Q: What is the target, and where does the binder sit on it?

A: It is a RICIN domain-containing protein from Streptomyces, possibly a single domain of it. The site spans strands and neighbouring loops, mixing hydrophobic side chains, exposed backbone and charged groups. The binder is a helical minibinder of 82 residues.

Q: The target sequence is MSGFELPKPGKFYEISSKGDPNLVLDVREASQDDGAQAILWGRKFTFNQQWSFEELDGGGAIPRYRIVARHSGKCLDVFEAKEDNETPVIQFGFHGGANQMWDLFWDDVGTHFSLRAVHSGKFLDAFEGATLGTRLIQFQANGQPNQFWGFSPVD

The starting binder is MEEELEAIREILRMFDEGASAEELLEYVRRADLSPAIREVFIDLLEMAKDDEDLEGSIKTYRSVAKSFLFYLRLRRARERRR

This is the structural model for those sequences.
């Protein structure tokens, strides 16, 4: 059940931080809007904390996903496709840009994963560590726990 | 497919032996890799050249290489079942 498993189509997941497994990926205030900030928050078991991994055709070599928030149907997006460290990660309507595409990589033991934004080559990161309410950004690989995630099926 | 698996194993060996980002880039550019996999390694290694090599960054690079071995083996198994 654990290790080297990919998320299954049609399933929803909580995405927890390795830095603090009590904190999950959350769209702030369950906003329906484009541009709403992705954050870490304590579990509320609400749809804005549940995500599907929808596989994209990445040329067959890499499983590549758009990651879709259950409450809004919008996907994780790196703000304006900027390539800088600390660029915010938001929800945004799907448009097919590489800043809405994520490659999933397992850690050495297969218990956590990292998410690499395709446009920039940078990784989903909890700003300054996994703390309650911190925003999600992209950042270059640094191996720290705030760039690694676990997922748990909701249903 | 076998050539690509071997290239990724060589990248892992080079990481484990402490090869520099520049040595790895030289290998990655000429190795028998698909464009998608090559691009990921080039991106990672180019960022490492511009910053100091940290123990944590090496862990990420190694995990990426191991993930690619897993993905290629999974794809090969599906193709053989057809």
């Amino acid at each position: 059940m654990s290790g080297f498993e990919l998320p299954k189509p049609g399933k929803f997941y909580e995405i927890s931080s390795k830095g603090d497994p009590n904190l999950v990926l959350d769209v702030r205030e369950a906003s329906q809007d484009d541009g709403a900030q992705a954050i870490l928050w304590g579990r509320k078991f609400t749809f804005n904390q549940q995500w599907s991994f929808e596989e994209l055709d990445g040329g067959g070599a890499i499983p590549r996903y758009r990651i879709v928030a259950r409450h809004s149907g919008k996907c994780l997006d790196v703000f304006e496709a900027k390539e800088d460290n600390e660029t915010p990660v938001i929800q945004f309507g799907f448009h097919g840009g590489a800043n809405q595409m994520w490659d999933l990589f397992w850690d050495d033991v297969g218990t956590h994963f990292s998410l690499r934004a395709v446009h920039s080559g940078k990784f989903l990161d909890a700003f300054e560590g996994a703390t309650l309410g911190t925003r999600l950004i992209q950042f270059q690989a640094n191996g720290q726990p705030n760039q690694f995630w676990g997922f748990s099926p909701v249903d | 497919m076998e050539e690509e698996l071997e290239a990724i194993r060589e990248i892992l060996r080079m990481f484990d032996e402490g090869a520099s980002a520049e040595e790895l880039l030289e290998y990655v550019r000429r190795a028998d890799l698909s464009p998608a996999i090559r691009e990921v390694f080039i991106d990672l290694l180019e960022m490492a050249k511009d910053d100091e090599d940290l123990e944590g960054s090496i862990k990420t690079y190694r995990s990426v290489a191991k993930s690619f071995l897993f993905y290629l083996r999974l794809r090969r198994a599906r193709e053989r079942r057809r």

How are its mutants judged?

A: Every structure here is a prediction, and every verdict on binding is computed from those structures, with nothing measured. Each mutant is compared with the reference, the best design so far. Initially, binder helix 3 lies against target Arg116, Gly121 and Phe123, while helix 4 runs across target Leu104 to Asp108.

Q: What does Glu39→Asp do in binder helix 3?

A: It leaves predicted binding about the same and is not kept. Glu39 has no lasting contact with the target, and the shorter aspartate only grazes target Arg116, apparently too little to matter.

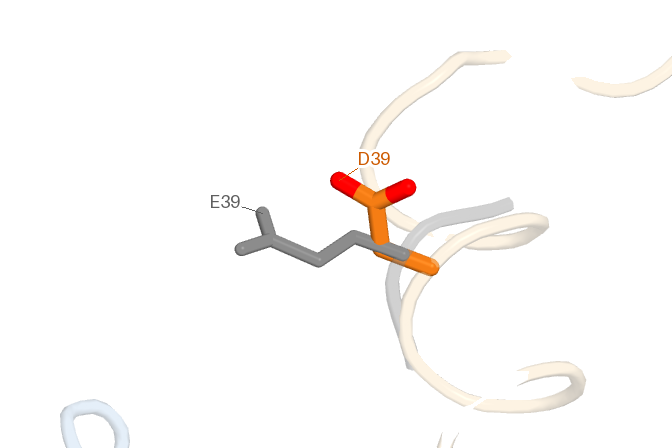
Glu39→Asp, with the old side chain gray and the new one orange; target residues, blue in these close-ups, are too distant to be drawn here. Only one of the repeated predictions is pictured each time, with dashes for its possible hydrogen bonds; the text counts only contacts that most of the models share.

Q: And Val64→Ala, in helix 4?

A: That mutant comes out behind in the prediction. Val64 rests against target Phe105, which alanine hardly reaches. Binder Val40 picks up contact with the ring, but that does not seem to replace the lost hydrophobic cover.

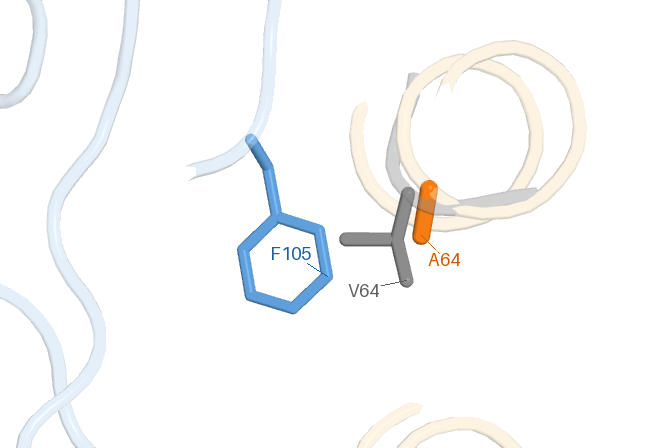
Val64→Ala beside target Phe105.

Q: What about Phe70→Met, further along that helix?

A: It is predicted to strengthen binding and becomes the reference. Phe70 touches target Phe4; methionine keeps that contact and also reaches target Trp106. A flexible hydrophobic chain may fit between these aromatics more easily than a rigid ring.

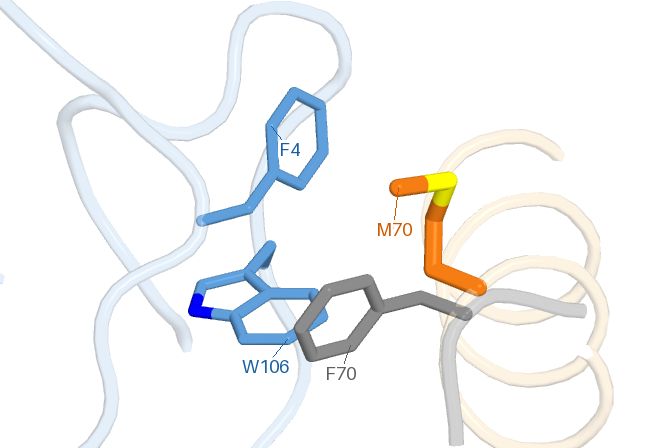
Phe70→Met with target Phe4 and Trp106.

Q: How does Ser67→Thr fare in helix 4?

A: The substitution is predicted to weaken binding. Both residues lie against target Phe105 and hydrogen-bond to the backbone of target Trp106. Binder Lys66, however, trades its backbone hydrogen bond with target Asp108 for a salt bridge, and binder Tyr71 gains contacts. The added methyl may nudge the helix out of its closest fit.

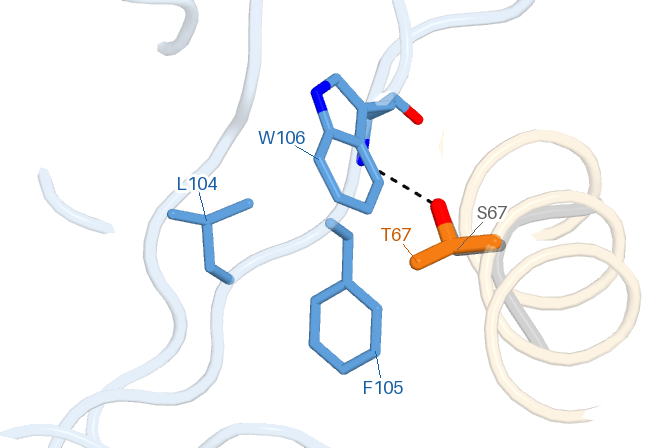
Ser67→Thr with target Leu104, Phe105 and Trp106.

Q: What happens with Ser57→Met, early in helix 4?

A: It falls behind in the prediction. Methionine touches target Ala141 just as serine does, so the extra length finds no new partner. Binder Lys59 also ends up near target Lys18, and repulsion between them may contribute.

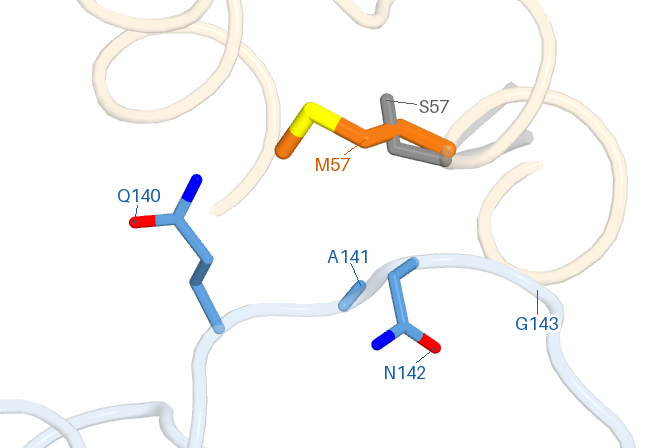
Ser57→Met beside target Gln140 to Gly143.

Q: And Tyr71→Val, also in helix 4?

A: Predicted binding weakens. Tyr71 contacts target Pro63 and Trp106 and hydrogen-bonds to the backbone of target Leu104. Valine touches target Ala61 and Pro63 but lacks the reach and hydroxyl for that bond. Binder Lys66 loses its backbone bond to target Asp108 too, and these losses probably outweigh the new contacts.

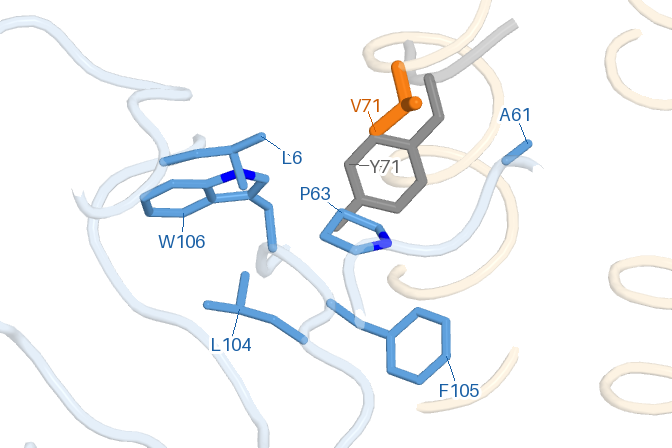
Tyr71→Val with target residues including Ala61, Pro63, Leu104 and Trp106.

Q: What does Ser67→Ile give?

A: This mutant comes out far behind in the prediction. Its placement on the target is too uncertain for contacts to be read. Isoleucine cannot offer serine's hydroxyl to the backbone of target Trp106, and it is bulkier. Since threonine keeps a hydroxyl and still loses ground, space here is probably tight.

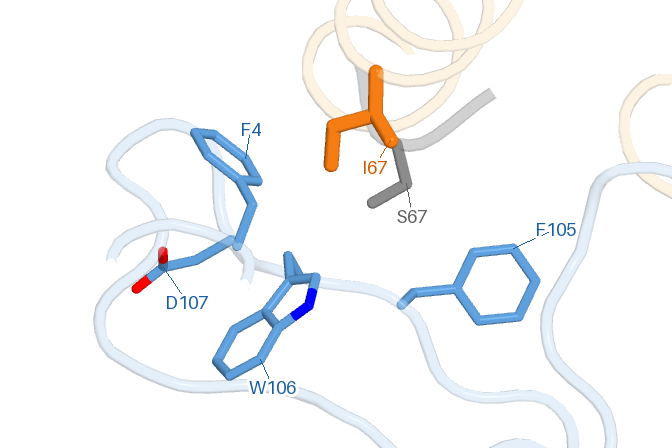
Ser67→Ile with target Phe4, Phe105, Trp106 and Asp107.

Q: How about Ser57→Ala?

A: The prediction is essentially level, so serine stays. Serine's contact with target Ala141 gives way to light brushes with target Ala141, Asn142 and Gly143. Alongside the methionine result, this suggests that small size matters more here than the hydroxyl.

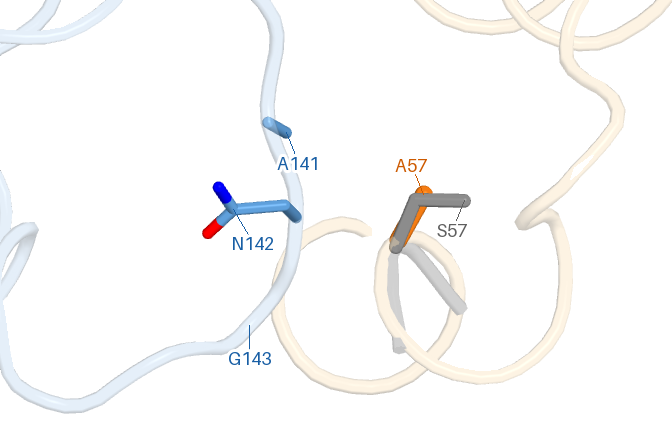
Ser57→Ala with target Ala141, Asn142 and Gly143.

Q: What is the effect of Asp53→Lys, in the loop before helix 4?

A: It is predicted to weaken binding. Asp53 only skims target Asn142, and lysine finds no stable partner. The contacts do not explain the drop, though reversing the charge could affect the loop or longer-range electrostatics.

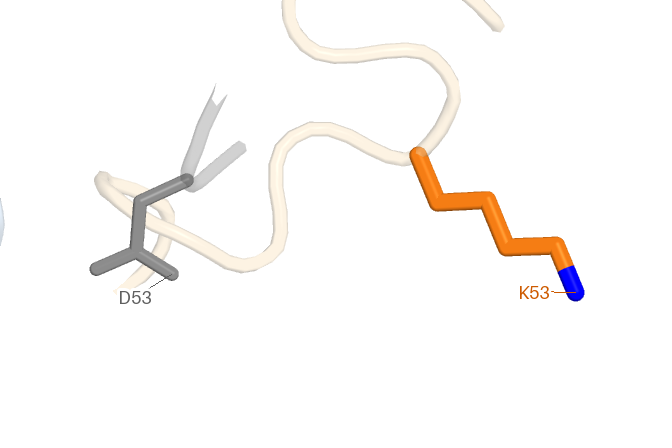
Asp53→Lys, with the old binder laid onto the new pose and no target residue near enough to be drawn.

Q: And Ser63→Gly, in the middle of helix 4?

A: It comes out ahead in the prediction and joins Met70 in the reference. Serine sits against target Asp107, whereas glycine only grazes target Trp106, Asp107 and Asp108. Binder Lys66 gains a salt bridge to target Asp108 and binder Val40 reaches target Phe105, while binder Met70 leaves target Trp106 and binder Ile37 leaves target Ala61. Glycine usually destabilizes helices, but removing the side chain may let this one settle better.

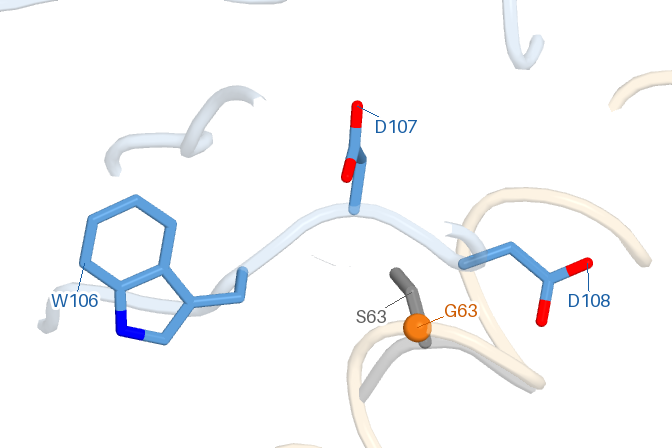
Ser63→Gly with target Trp106, Asp107 and Asp108.

Q: What does Val40→Glu do in helix 3?

A: The mutant ends up behind in the prediction. Valine touches target Phe105 and Arg116. Glutamate forms a salt bridge with that arginine and contacts target Ile62, but leaves Phe105 and approaches the like charge of target Asp103. Binder Asp43 loses its own bridge to the arginine, and binder Leu44 and Met47 lose target Phe123 and Lys122 respectively. The new bridge seems merely to displace an existing one, at a cost in packing.

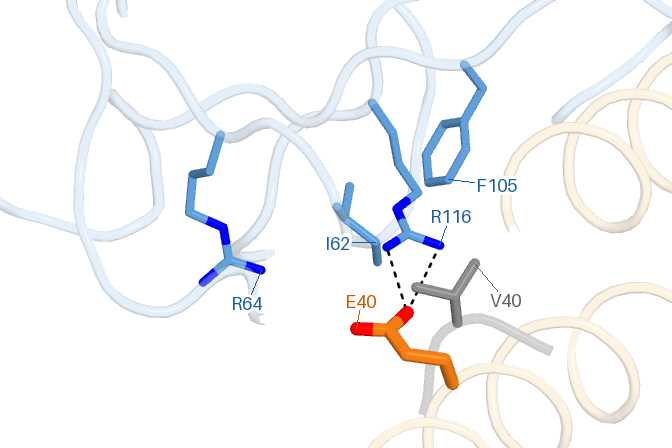
Val40→Glu with target Ile62, Arg64, Phe105 and Arg116.

Q: How does Thr60→Leu turn out in helix 4?

A: It is predicted to weaken binding. Threonine fits against target Phe123 and Ala141 and hydrogen-bonds to the backbone of target Gly143. Leucine keeps Ala141 and reaches target Phe148, but gives up Phe123 and the hydrogen bond. Binder Met47 also slips off target Lys122.

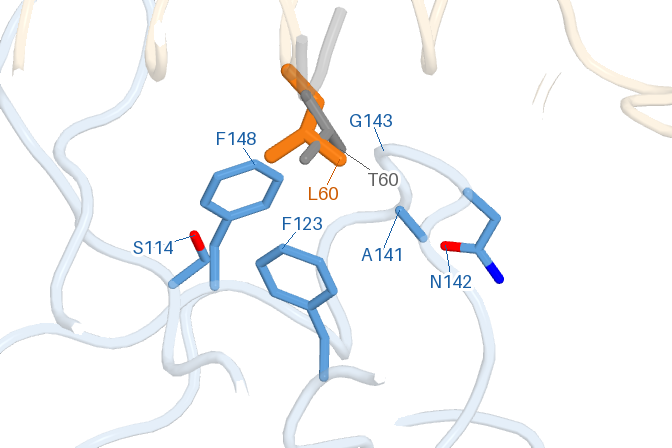
Thr60→Leu with target residues including Phe123, Ala141, Gly143 and Phe148.

Q: And Thr60→Phe?

A: That also comes out behind in the prediction. The ring retains target Phe123 and Ala141 and adds Phe148, yet the bond to target Gly143 is again missing, as is binder Met47's contact with target Lys122. Both mutants suggest that hydrophobic bulk cannot replace a compact hydrogen-bonding side chain here.

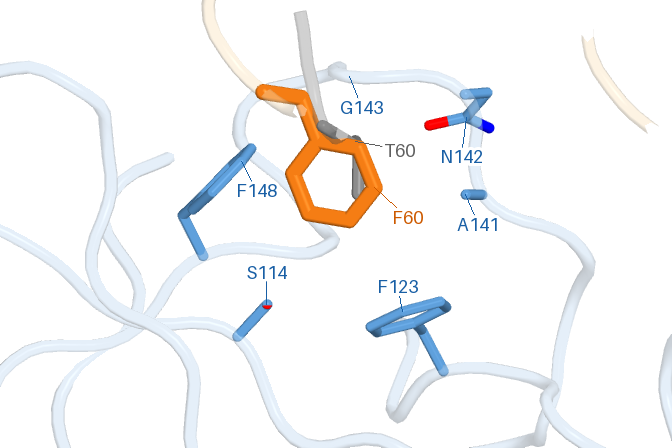
Thr60→Phe with target residues including Phe123, Ala141, Gly143 and Phe148.

Q: What about Asp51→Glu, in the loop after helix 3?

A: Predicted binding hardly changes, and the reference stands. The longer side chain turns a faint contact with target Gln140 into a hydrogen bond, while binder Lys66 loses packing against target Asp108. A bond at the rim may add little because water competes for it.

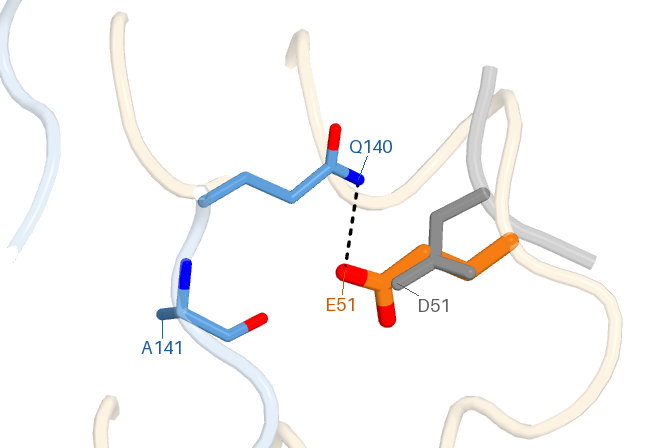
Asp51→Glu with target Gln140 and Ala141.

Q: And Arg75→Gln, late in helix 4?

A: It ties, roughly, in the prediction, so arginine remains. Both side chains touch target Ala61, but only arginine hydrogen-bonds to the backbone of target Gly60. Neither that bond nor the positive charge appears essential.

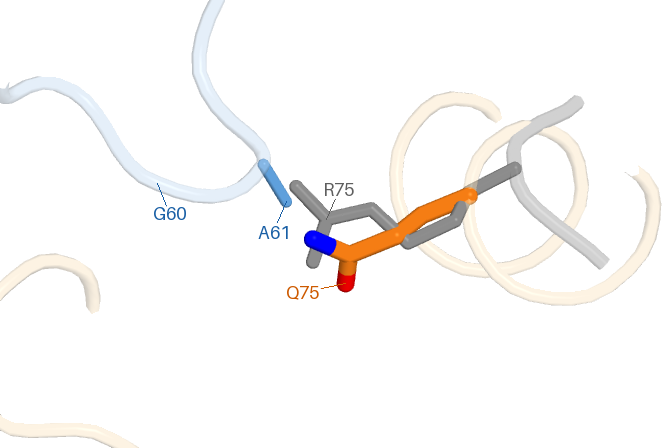
Arg75→Gln with target Gly60 and Ala61.

Q: What does Val64→Pro do?

A: It is predicted to weaken binding greatly. Proline still touches target Phe105, but binder Met47 loses target Gly121 and Lys122, and binder Thr60 loses target Phe123. Proline lacks the backbone NH that a helix relies on, so it probably distorts helix 4 and unsettles the neighbouring contacts.

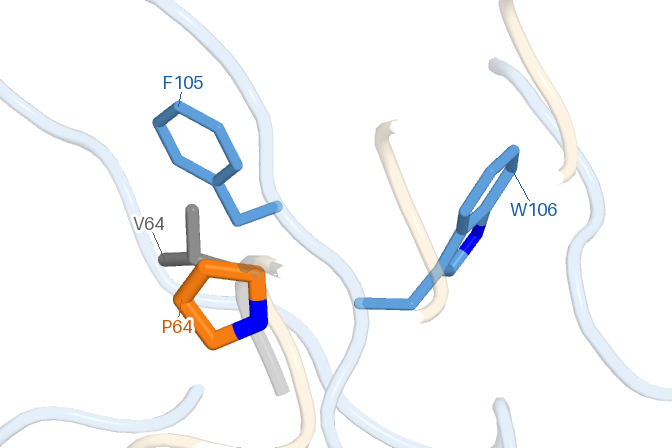
Val64→Pro with target Phe105 and Trp106.

Q: How does Phe68→Ile fare in helix 4?

A: It comes out ahead in the prediction and is carried forward. Isoleucine keeps phenylalanine's partners, target Ile62 and Phe105. Around it, binder Ile37, Tyr71 and Leu72 gain contact with target Ile62, Leu6 and Ala61 respectively, though binder Lys66 packs less against target Asp108. The smaller side chain plausibly lets its neighbours close in.

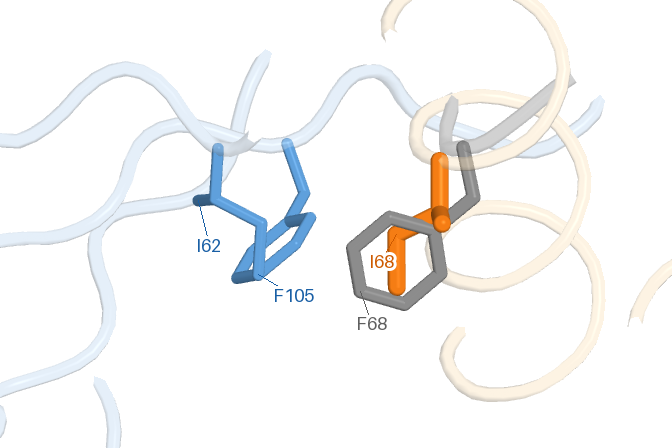
Phe68→Ile with target Ile62 and Phe105.

Q: Which design is best overall?

A: The one combining Phe70→Met, Ser63→Gly and Phe68→Ile. It comes out far ahead of the start in the prediction, with a confidently modelled interface.

Its sequence is MEEELEAIREILRMFDEGASAEELLEYVRRADLSPAIREVFIDLLEMAKDDEDLEGSIKTYRGVAKSILMYLRLRRARERRR

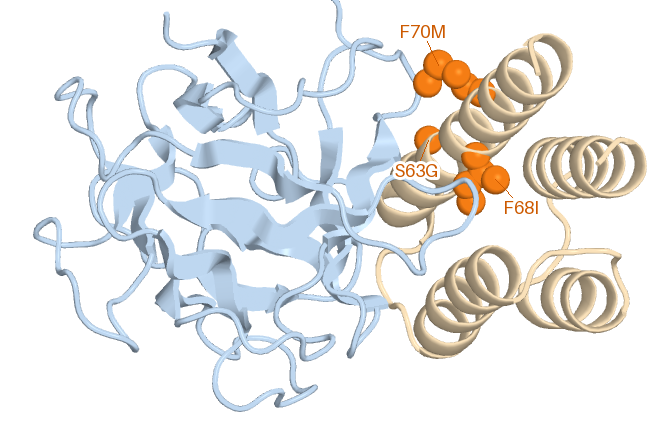
The final complex, with the target pale blue, the binder pale orange and the side chains that differ from the start as orange spheres.

Q: So what does this target want from a binder?

A: The predictions favor snug, medium-sized hydrophobic side chains around target Phe105, supplied by binder Val40, Val64 and Ile68. They prefer isoleucine to phenylalanine at binder position 68, and methionine to phenylalanine at position 70, facing target Phe4. Binder Leu44 and Met47 cover the target's Gly121 to Phe123 stretch.

They also favor side chains that hydrogen-bond to the target's backbone: binder Thr60 to Gly143, Ser67 to Trp106 and Tyr71 to Leu104. In the final model, binder Asp43 pairs with target Arg116, and binder Arg62 and Lys66 with target Asp108, although none of those charges is itself varied. Glycine suits binder position 63, and position 57 does best small, while positions 39, 51 and 75 tolerate the conservative changes tried.

The predictions argue against extra bulk at binder positions 57, 60 and 67, shrinking Val64 or Tyr71, glutamate at 40, lysine at 53 and proline at 64 within helix 4.